Nanobody design against a Mycobacteroides NlpC/P60 domain protein

The starting design is a 120-residue nanobody modelled against an NlpC/P60 domain-containing protein from Mycobacteroides. All structures and effects on binding described here come from computation, not measurement. Residues are numbered sequentially along each chain, without an antibody numbering scheme.

Target: MAAVGSVGGGGGGGGPLSGDLQSRLDQFVSQTAGKVEYAWGGGHDPNRPGMSQGVHDYGVADSFGDYKKQGVDCSGFTRWAYSAVTGNDVLGASTSQSQYSSGSSVSAPRSMDLAFPPSAFSGNGGPHHVQLYVGNGMIAEAPESGQTVRVRPVTPGTVFRRFLSEAA

Starting binder: EVQLAESGGGLVEPGGSLRLSCAASGRTFGIYAMGWGRQAPGKQRELVATITSGGRTAYVDSVKGRFTISRDNAKNTVYLQMNSLKPEDTAVYYCNAVLGFDSYSREESWGQGTQVTVSS

A model of the two together, with the target as the first chain:
Amino acid sequence: MAAVGSVGGGGGGGGPLSGDLQSRLDQFVSQTAGKVEYAWGGGHDPNRPGMSQGVHDYGVADSFGDYKKQGVDCSGFTRWAYSAVTGNDVLGASTSQSQYSSGSSVSAPRSMDLAFPPSAFSGNGGPHHVQLYVGNGMIAEAPESGQTVRVRPVTPGTVFRRFLSEAA
Amino acid sequence: EVQLAESGGGLVEPGGSLRLSCAASGRTFGIYAMGWGRQAPGKQRELVATITSGGRTAYVDSVKGRFTISRDNAKNTVYLQMNSLKPEDTAVYYCNAVLGFDSYSREESWGQGTQVTVSS
Repeated sequence: MAAVGSVGGGGGGGGPLSGDLQSRLDQFVSQTAGKVEYAWGGGHDPNRPGMSQGVHDYGVADSFGDYKKQGVDCSGFTRWAYSAVTGNDVLGASTSQSQYSSGSSVSAPRSMDLAFPPSAFSGNGGPHHVQLYVGNGMIAEAPESGQTVRVRPVTPGTVFRRFLSEAA
Repeated sequence: EVQLAESGGGLVEPGGSLRLSCAASGRTFGIYAMGWGRQAPGKQRELVATITSGGRTAYVDSVKGRFTISRDNAKNTVYLQMNSLKPEDTAVYYCNAVLGFDSYSREESWGQGTQVTVSS
């Protein structure tokens, strides 16, 4: 069970993330980066966040064997991070598009904000990818079939959505 | 929506080679996973080669070692180099593009196809 520090009671756009929550995030990232596989459809069990068996897409993901893996897709990873760091399933079994529409817009990122790079908006119907801002200009993500969770610099033009408040 | 245009199909003898090209229109071609599917008469379309946005490739066993998928993101183009062609490779070949990294936000496009005929 992840220990939850003080999660602020203020409205959206609150102050910086607490040191305890940042430490839990750092630990979560170190335990997943390079170790947890991307798996299409992983992380969307209605009742529990975290790794799950991937599902068939009858296309690219099948060609990489995702349906045989235990892992997460992009929005399953962000959901899992929230549950692991805060102790609550804040995002639920949601998609990158619903995560984008549900969070508060912010101009400057803070750890745990969801990050949506410009490339995620290349298709129709809103974003097709989501990342987790982890501080120091970096994101963590479950990127695509054939890879594991990874940490990368924030892409210029990335927009952010906030779900946590530390103010108050 | 991404639009895909295949070229390079034709008639070839067994053991010969062809290179298929697929030109994609769209601002951010580099984030699409790409693939080649084929459909022979009376059969279902099968994806035979795929390449992720990051360049990782996968092939079905029947083409492994003979076909090579590659991409040139600067030209918005994906290729299929087909060597050691067999009559069984005769099909319409379709370019495929997939955008989306969770199971609920996927977009998929297919081209109009290019005929490859391997005649003995």

The binder sits mainly on its CDR2 and CDR3 loops. In CDR2, T50 and A58 lie against the target's helical V60, S63 and F64 patch, while T52, S53 and G54 gather around target E144. In CDR3, F101 nestles among target C74, H129 and E144, D102 hydrogen-bonds to target S75 and S96, and the following residues spread across target W40, T95, Q97 and H128. CDR1 touches target S119, S122 and V60.

1. The Y32->T/G54->Y form of the binder is predicted to grip the target far less tightly, and no reliable pose emerges. Binder Y32 in CDR1 only grazes target S122 and G123, whereas G54 in CDR2 hydrogen-bonds through its backbone to target E144. A ring at 54 may disturb that turn, but the two effects cannot be separated here.

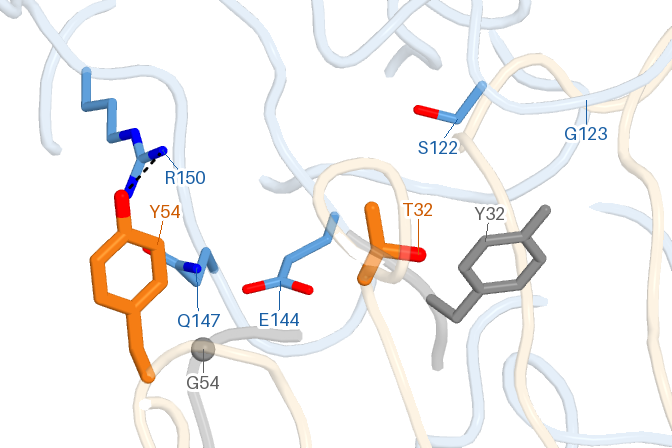
Y32->T/G54->Y near target S122, G123 and E144, with old side chains in gray, new ones in orange and target residues in blue. Here and below, any dashes link polar atoms that lie close in one sampled model; some don't hold up in repeat predictions, and the text doesn't count them.

2. With T50->I, the binder is predicted to bind much less avidly; the model cannot place it with confidence. The CDR2 threonine rests on target V60 and hydrogen-bonds to target S63. Isoleucine keeps the branching but swaps the hydroxyl for extra hydrocarbon, which suggests this spot needs a small, polar side chain.

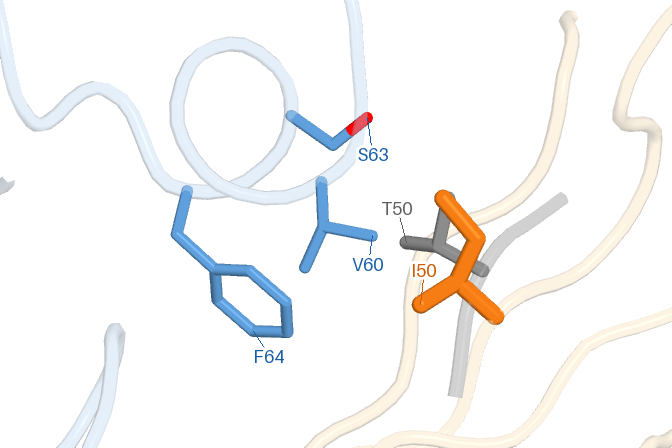
T50->I beside target V60, S63 and F64.

3. L99->T, in CDR3, weakens predicted binding. Both side chains touch target H128, but binder E107 loses its hold on target N124, and binder T52 comes off target E144. The larger leucine may help seat the loop, though the local contact does not explain the loss.

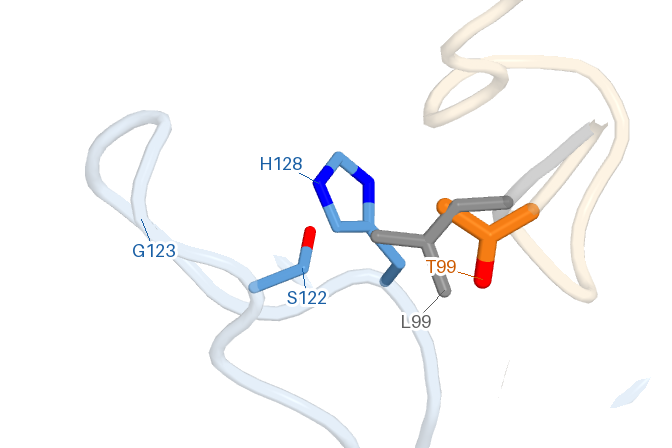
L99->T with target S122, G123 and H128.

4. The R56->L/D102->K variant is expected to associate far less readily than the best design so far, and it has no dependable pose. Binder R56 lies on target F64 and bonds to the backbone of target G146; binder D102 hydrogen-bonds to target S75 and S96. Leucine cannot make the arginine's bond, and lysine puts a long positive donor in place of a short negative acceptor. Either could be responsible.

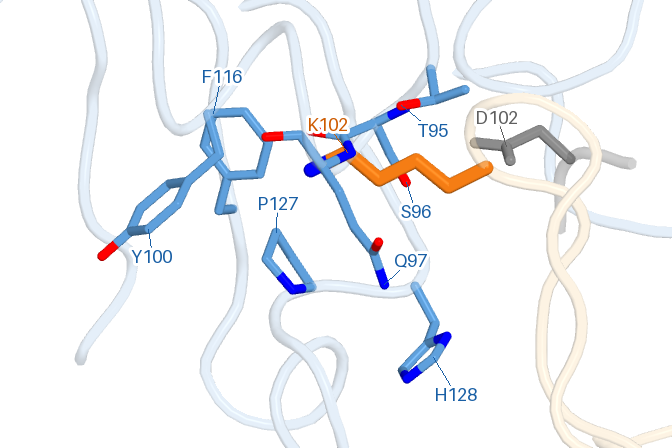
D102->K near target T95, S96, Q97 and H128, with the variant overlaid on the earlier design's pose.

5. G54->R is predicted to impair binding severely, and the model settles on no clear pose. Arginine might seem a natural partner for target E144, but the existing bond comes from the glycine's backbone. Together with step 1, this suggests that the turn needs glycine's flexibility or has no room for a large side chain.

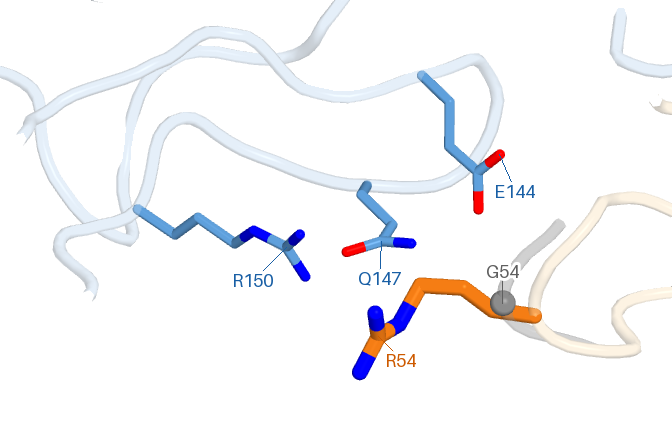
G54->R near target E144, Q147 and R150.

6. The S103->R form is predicted to grip the target more tightly. This CDR3 position keeps its backbone bond to target D73 and its contact with target W40, and the longer side chain also reaches target G41 and V55. Binder V98 now touches target V60 as well. The added contact surface plausibly explains the gain, and R103 is carried forward.

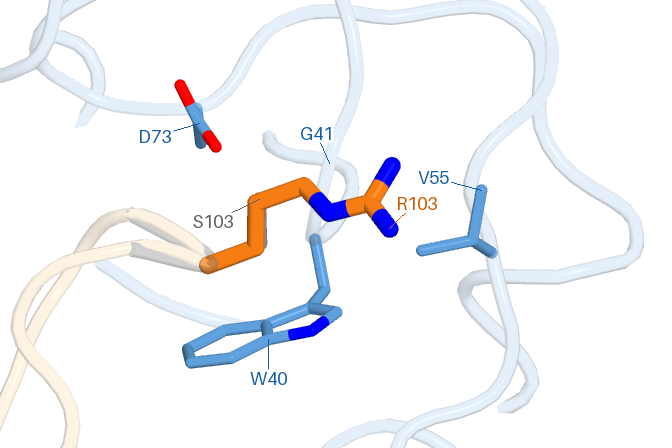
S103->R among target W40, G41, V55 and D73.

7. With T52->N/S53->D, the binder is expected to bind far less avidly. Binder N52 keeps the contact with target F64 and adds ones to target E144 and the S145 backbone. Binder D53, however, gives up the serine's side-chain bond to E144 and sets a negative charge beside it. Repulsion is a likely cause, although this pair does not isolate it.

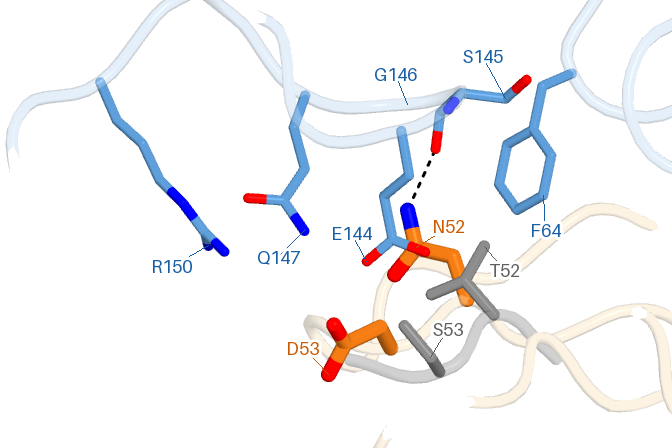
T52->N/S53->D beside target F64, E144 and S145.

8. A58->T leaves predicted binding about unchanged. The CDR2 threonine keeps alanine's contacts with target S63 and F64 and adds a hydrogen bond to S63. That bond may merely replace one to water. The best design so far keeps A58.

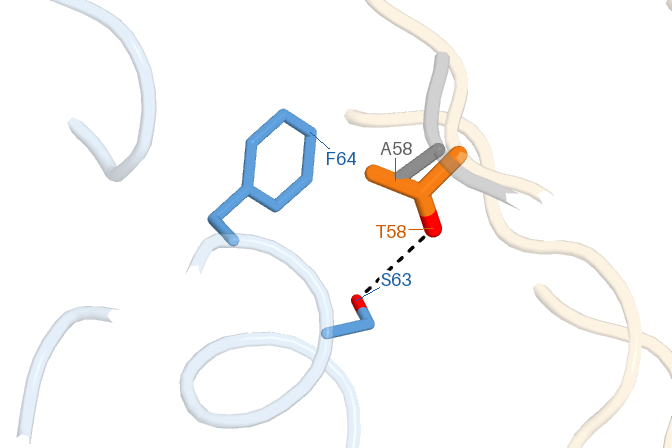
A58->T against target S63 and F64.

9. The Y104->W/S105->T variant is computed to associate more readily than the best design so far. Binder W104 stays on target T95 but drops tyrosine's contact with target H44. Binder T105, like serine, touches target Q97 and H128 and bonds to H128 through its backbone. Nearby, binder E107 gains a hydrogen bond to target N124. Better seating of CDR3 is possible, but neither substitution can be credited alone, and both are kept.

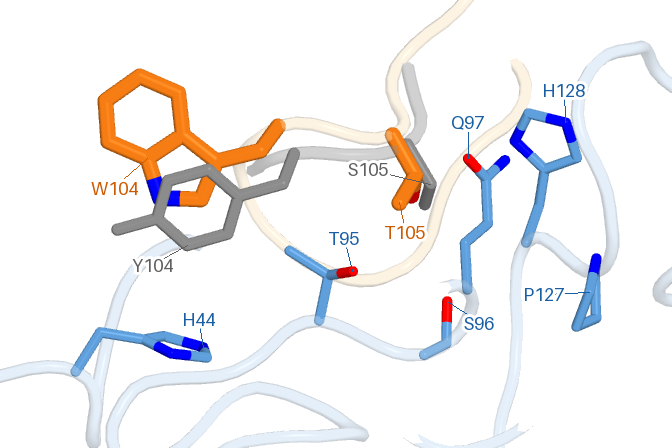
Y104->W/S105->T with target H44, T95, Q97 and H128.

10. S53->D is expected to impair binding heavily, leaving no trustworthy pose. The binder's serine bonds to target E144 through both backbone and hydroxyl, whereas aspartate brings one carboxylate up to another. Since this substitution is damaging alone, it could account for step 7, and the effect of N52 remains unknown.

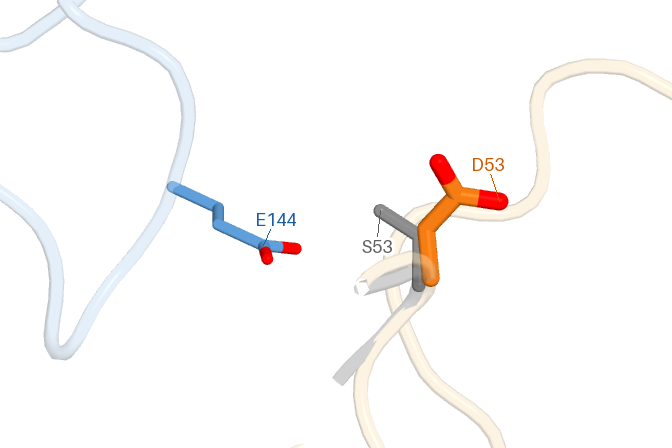
S53->D next to target E144.

11. The F101->Y/T105->I form is predicted to grip far less tightly. Binder Y101 keeps the backbone bond to target Y38 but loses those to target C74 and H128, along with its packing against C74 and H129. Binder I105 holds target Q97 but lets go of H128. The added hydroxyl may unseat the ring, or isoleucine may shift the loop; the pair leaves this open.

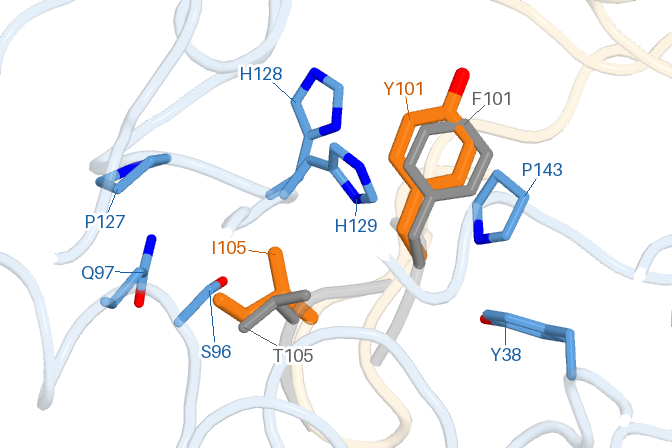
F101->Y/T105->I near target Y38, Q97, H128 and H129.

12. With F101->R, the binder is predicted to bind more avidly. Arginine preserves phenylalanine's backbone bonds to target Y38, C74 and H128 and its packing against C74, H129 and E144. It also hydrogen-bonds to the backbone of target P143. A long, flexible side chain with a donor tip appears to suit this pocket, and R101 joins the best design so far.

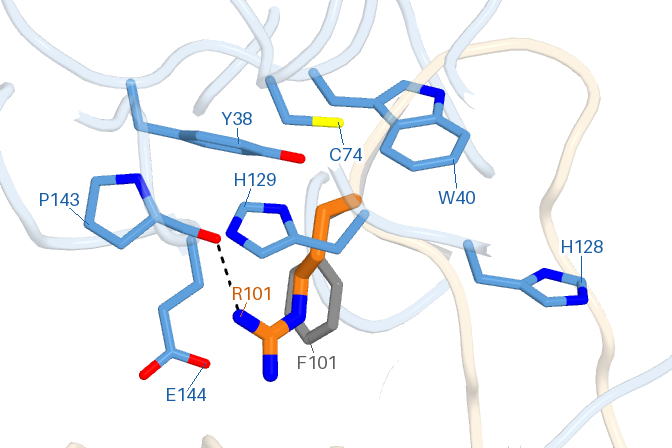
R101 replacing F101 among target Y38, C74, H128, H129, P143 and E144.

13. R103->S/T105->W weakens predicted binding. Binder S103 trades contact with target G41 for W40 and adds a side-chain bond to target D73, while binder W105 extends to target N124. Meanwhile binder R101 slips off target C74, and binder R101 and D102 approach like charges on target R150 and D73, respectively. Undoing step 6 may contribute, as may the tryptophan's bulk.

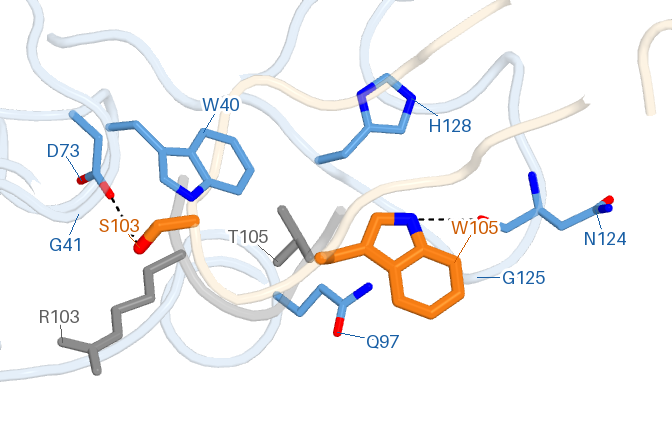
R103->S/T105->W near target W40, G41, D73, Q97, N124 and H128.

14. The V98->L variant is expected to associate less readily than the best design so far. Valine, at the base of CDR3, touches target V60, whereas leucine makes no consistent contact with the target. Binder R56 also loses its bond to the target G146 backbone. The longer side chain seems to fit this spot poorly.

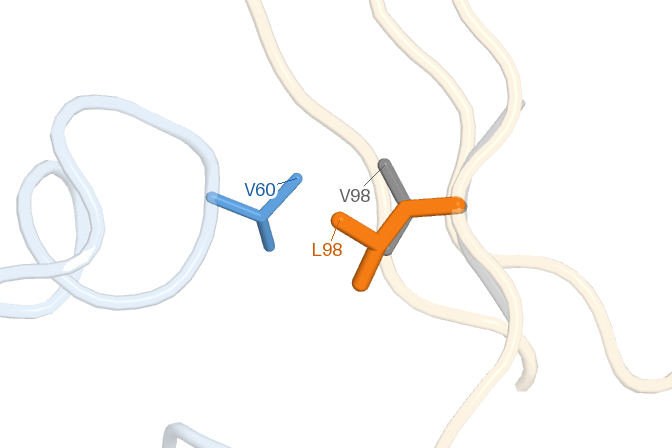
V98->L near target V60.

15. V98->I is predicted to impair binding. Isoleucine keeps the contact with target V60, so the contacts offer no explanation. Both replacements at binder position 98 are a carbon larger than valine, which points to a size limit.

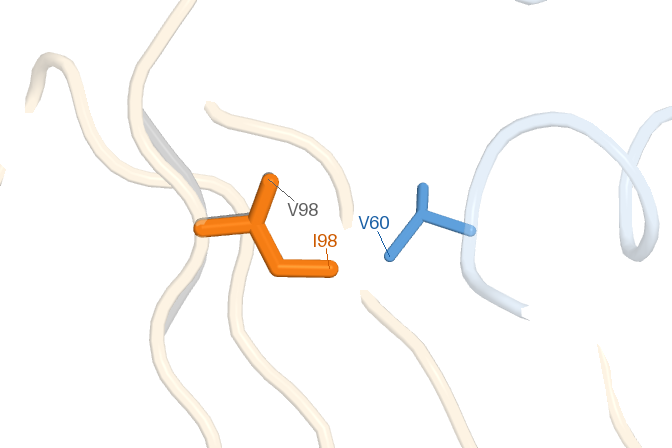
V98->I near target V60.

16. The G100->K form is predicted to grip far less tightly, with no convincing pose. This CDR3 glycine only brushes target W40 and H128, but it directly precedes the closely held R101 and D102. Lysine may crowd the site or prevent the backbone shape those residues need.

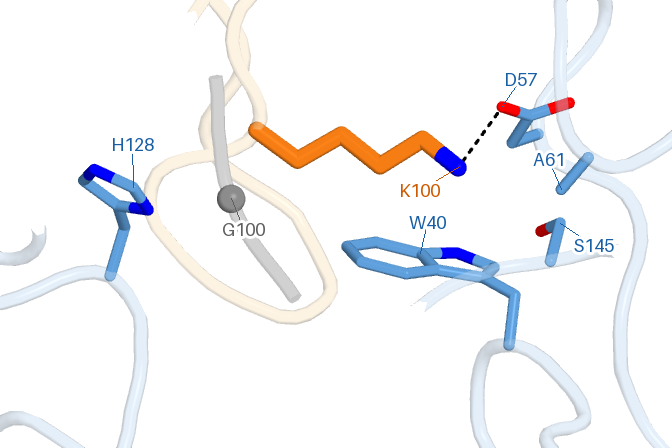
G100->K with target W40, D57, A61, H128 and S145.

17. With R101->S, the binder is expected to bind less avidly. Serine keeps the backbone bonds to target Y38, C74 and H128 and makes its own bonds to H128 and H129. It no longer packs against target H129 or E144, nor reaches P143. Extra hydrogen bonds apparently do not make up for leaving the pocket underfilled.

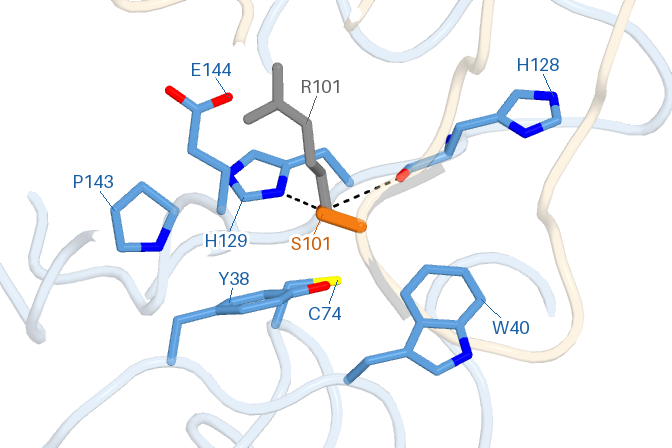
R101->S among target Y38, C74, H128, H129, P143 and E144.

18. S53->R leaves predicted binding essentially unchanged. The binder keeps its backbone bond to target E144, and a salt bridge replaces the hydroxyl's bond. Against that, binder R101 loses contact with E144 and sits near the positive target R150. These effects may cancel, and S53 stays.

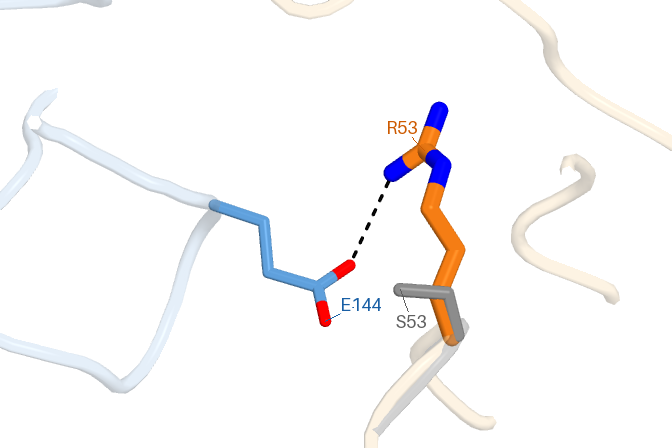
S53->R next to target E144.

The best design overall is the one from step 12, carrying F101->R/S103->R/Y104->W/S105->T. It has a confidently modelled interface and is predicted to bind far better than the start.

Final binder: EVQLAESGGGLVEPGGSLRLSCAASGRTFGIYAMGWGRQAPGKQRELVATITSGGRTAYVDSVKGRFTISRDNAKNTVYLQMNSLKPEDTAVYYCNAVLGRDRWTREESWGQGTQVTVSS

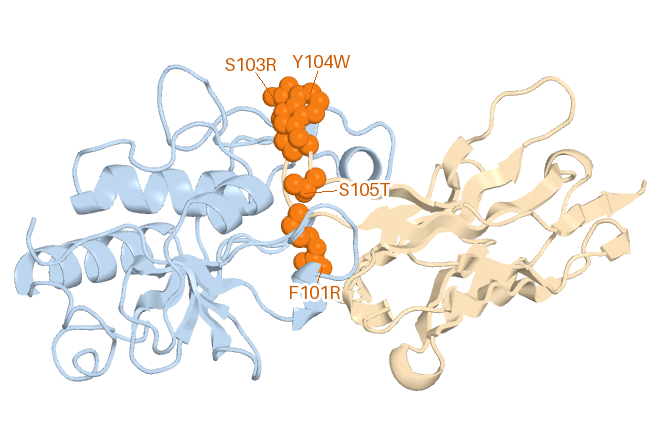
The final complex, with the target in pale blue, the binder in pale orange and the substituted side chains as orange spheres.

The predictions favor a binder that seats CDR3 against target Y38, C74, H128 and H129. Binder position 101 does best with arginine, which keeps the backbone bonds, fills the pocket and reaches target P143; phenylalanine and serine both rank below it. Arginine is also preferred at 103, by target G41 and D73. W104 and T105 are favored as a pair, over target T95, Q97 and H128. Behind them, the models prefer valine at 98, leucine at 99 and glycine at 100. D102 and R56 are worth keeping for their hydrogen bonds, though they were only changed together.

In CDR2, the predictions favor a small hydroxyl-bearing residue at 50 facing target S63, and accept alanine or threonine at 58. Target E144 is best met by a hydrogen-bond donor at binder 53, serine or arginine, followed by glycine at 54. The predictions argue against an acid beside E144, large side chains in place of the glycines at 54 and 100, a purely hydrophobic residue at 50, and extra bulk at 98.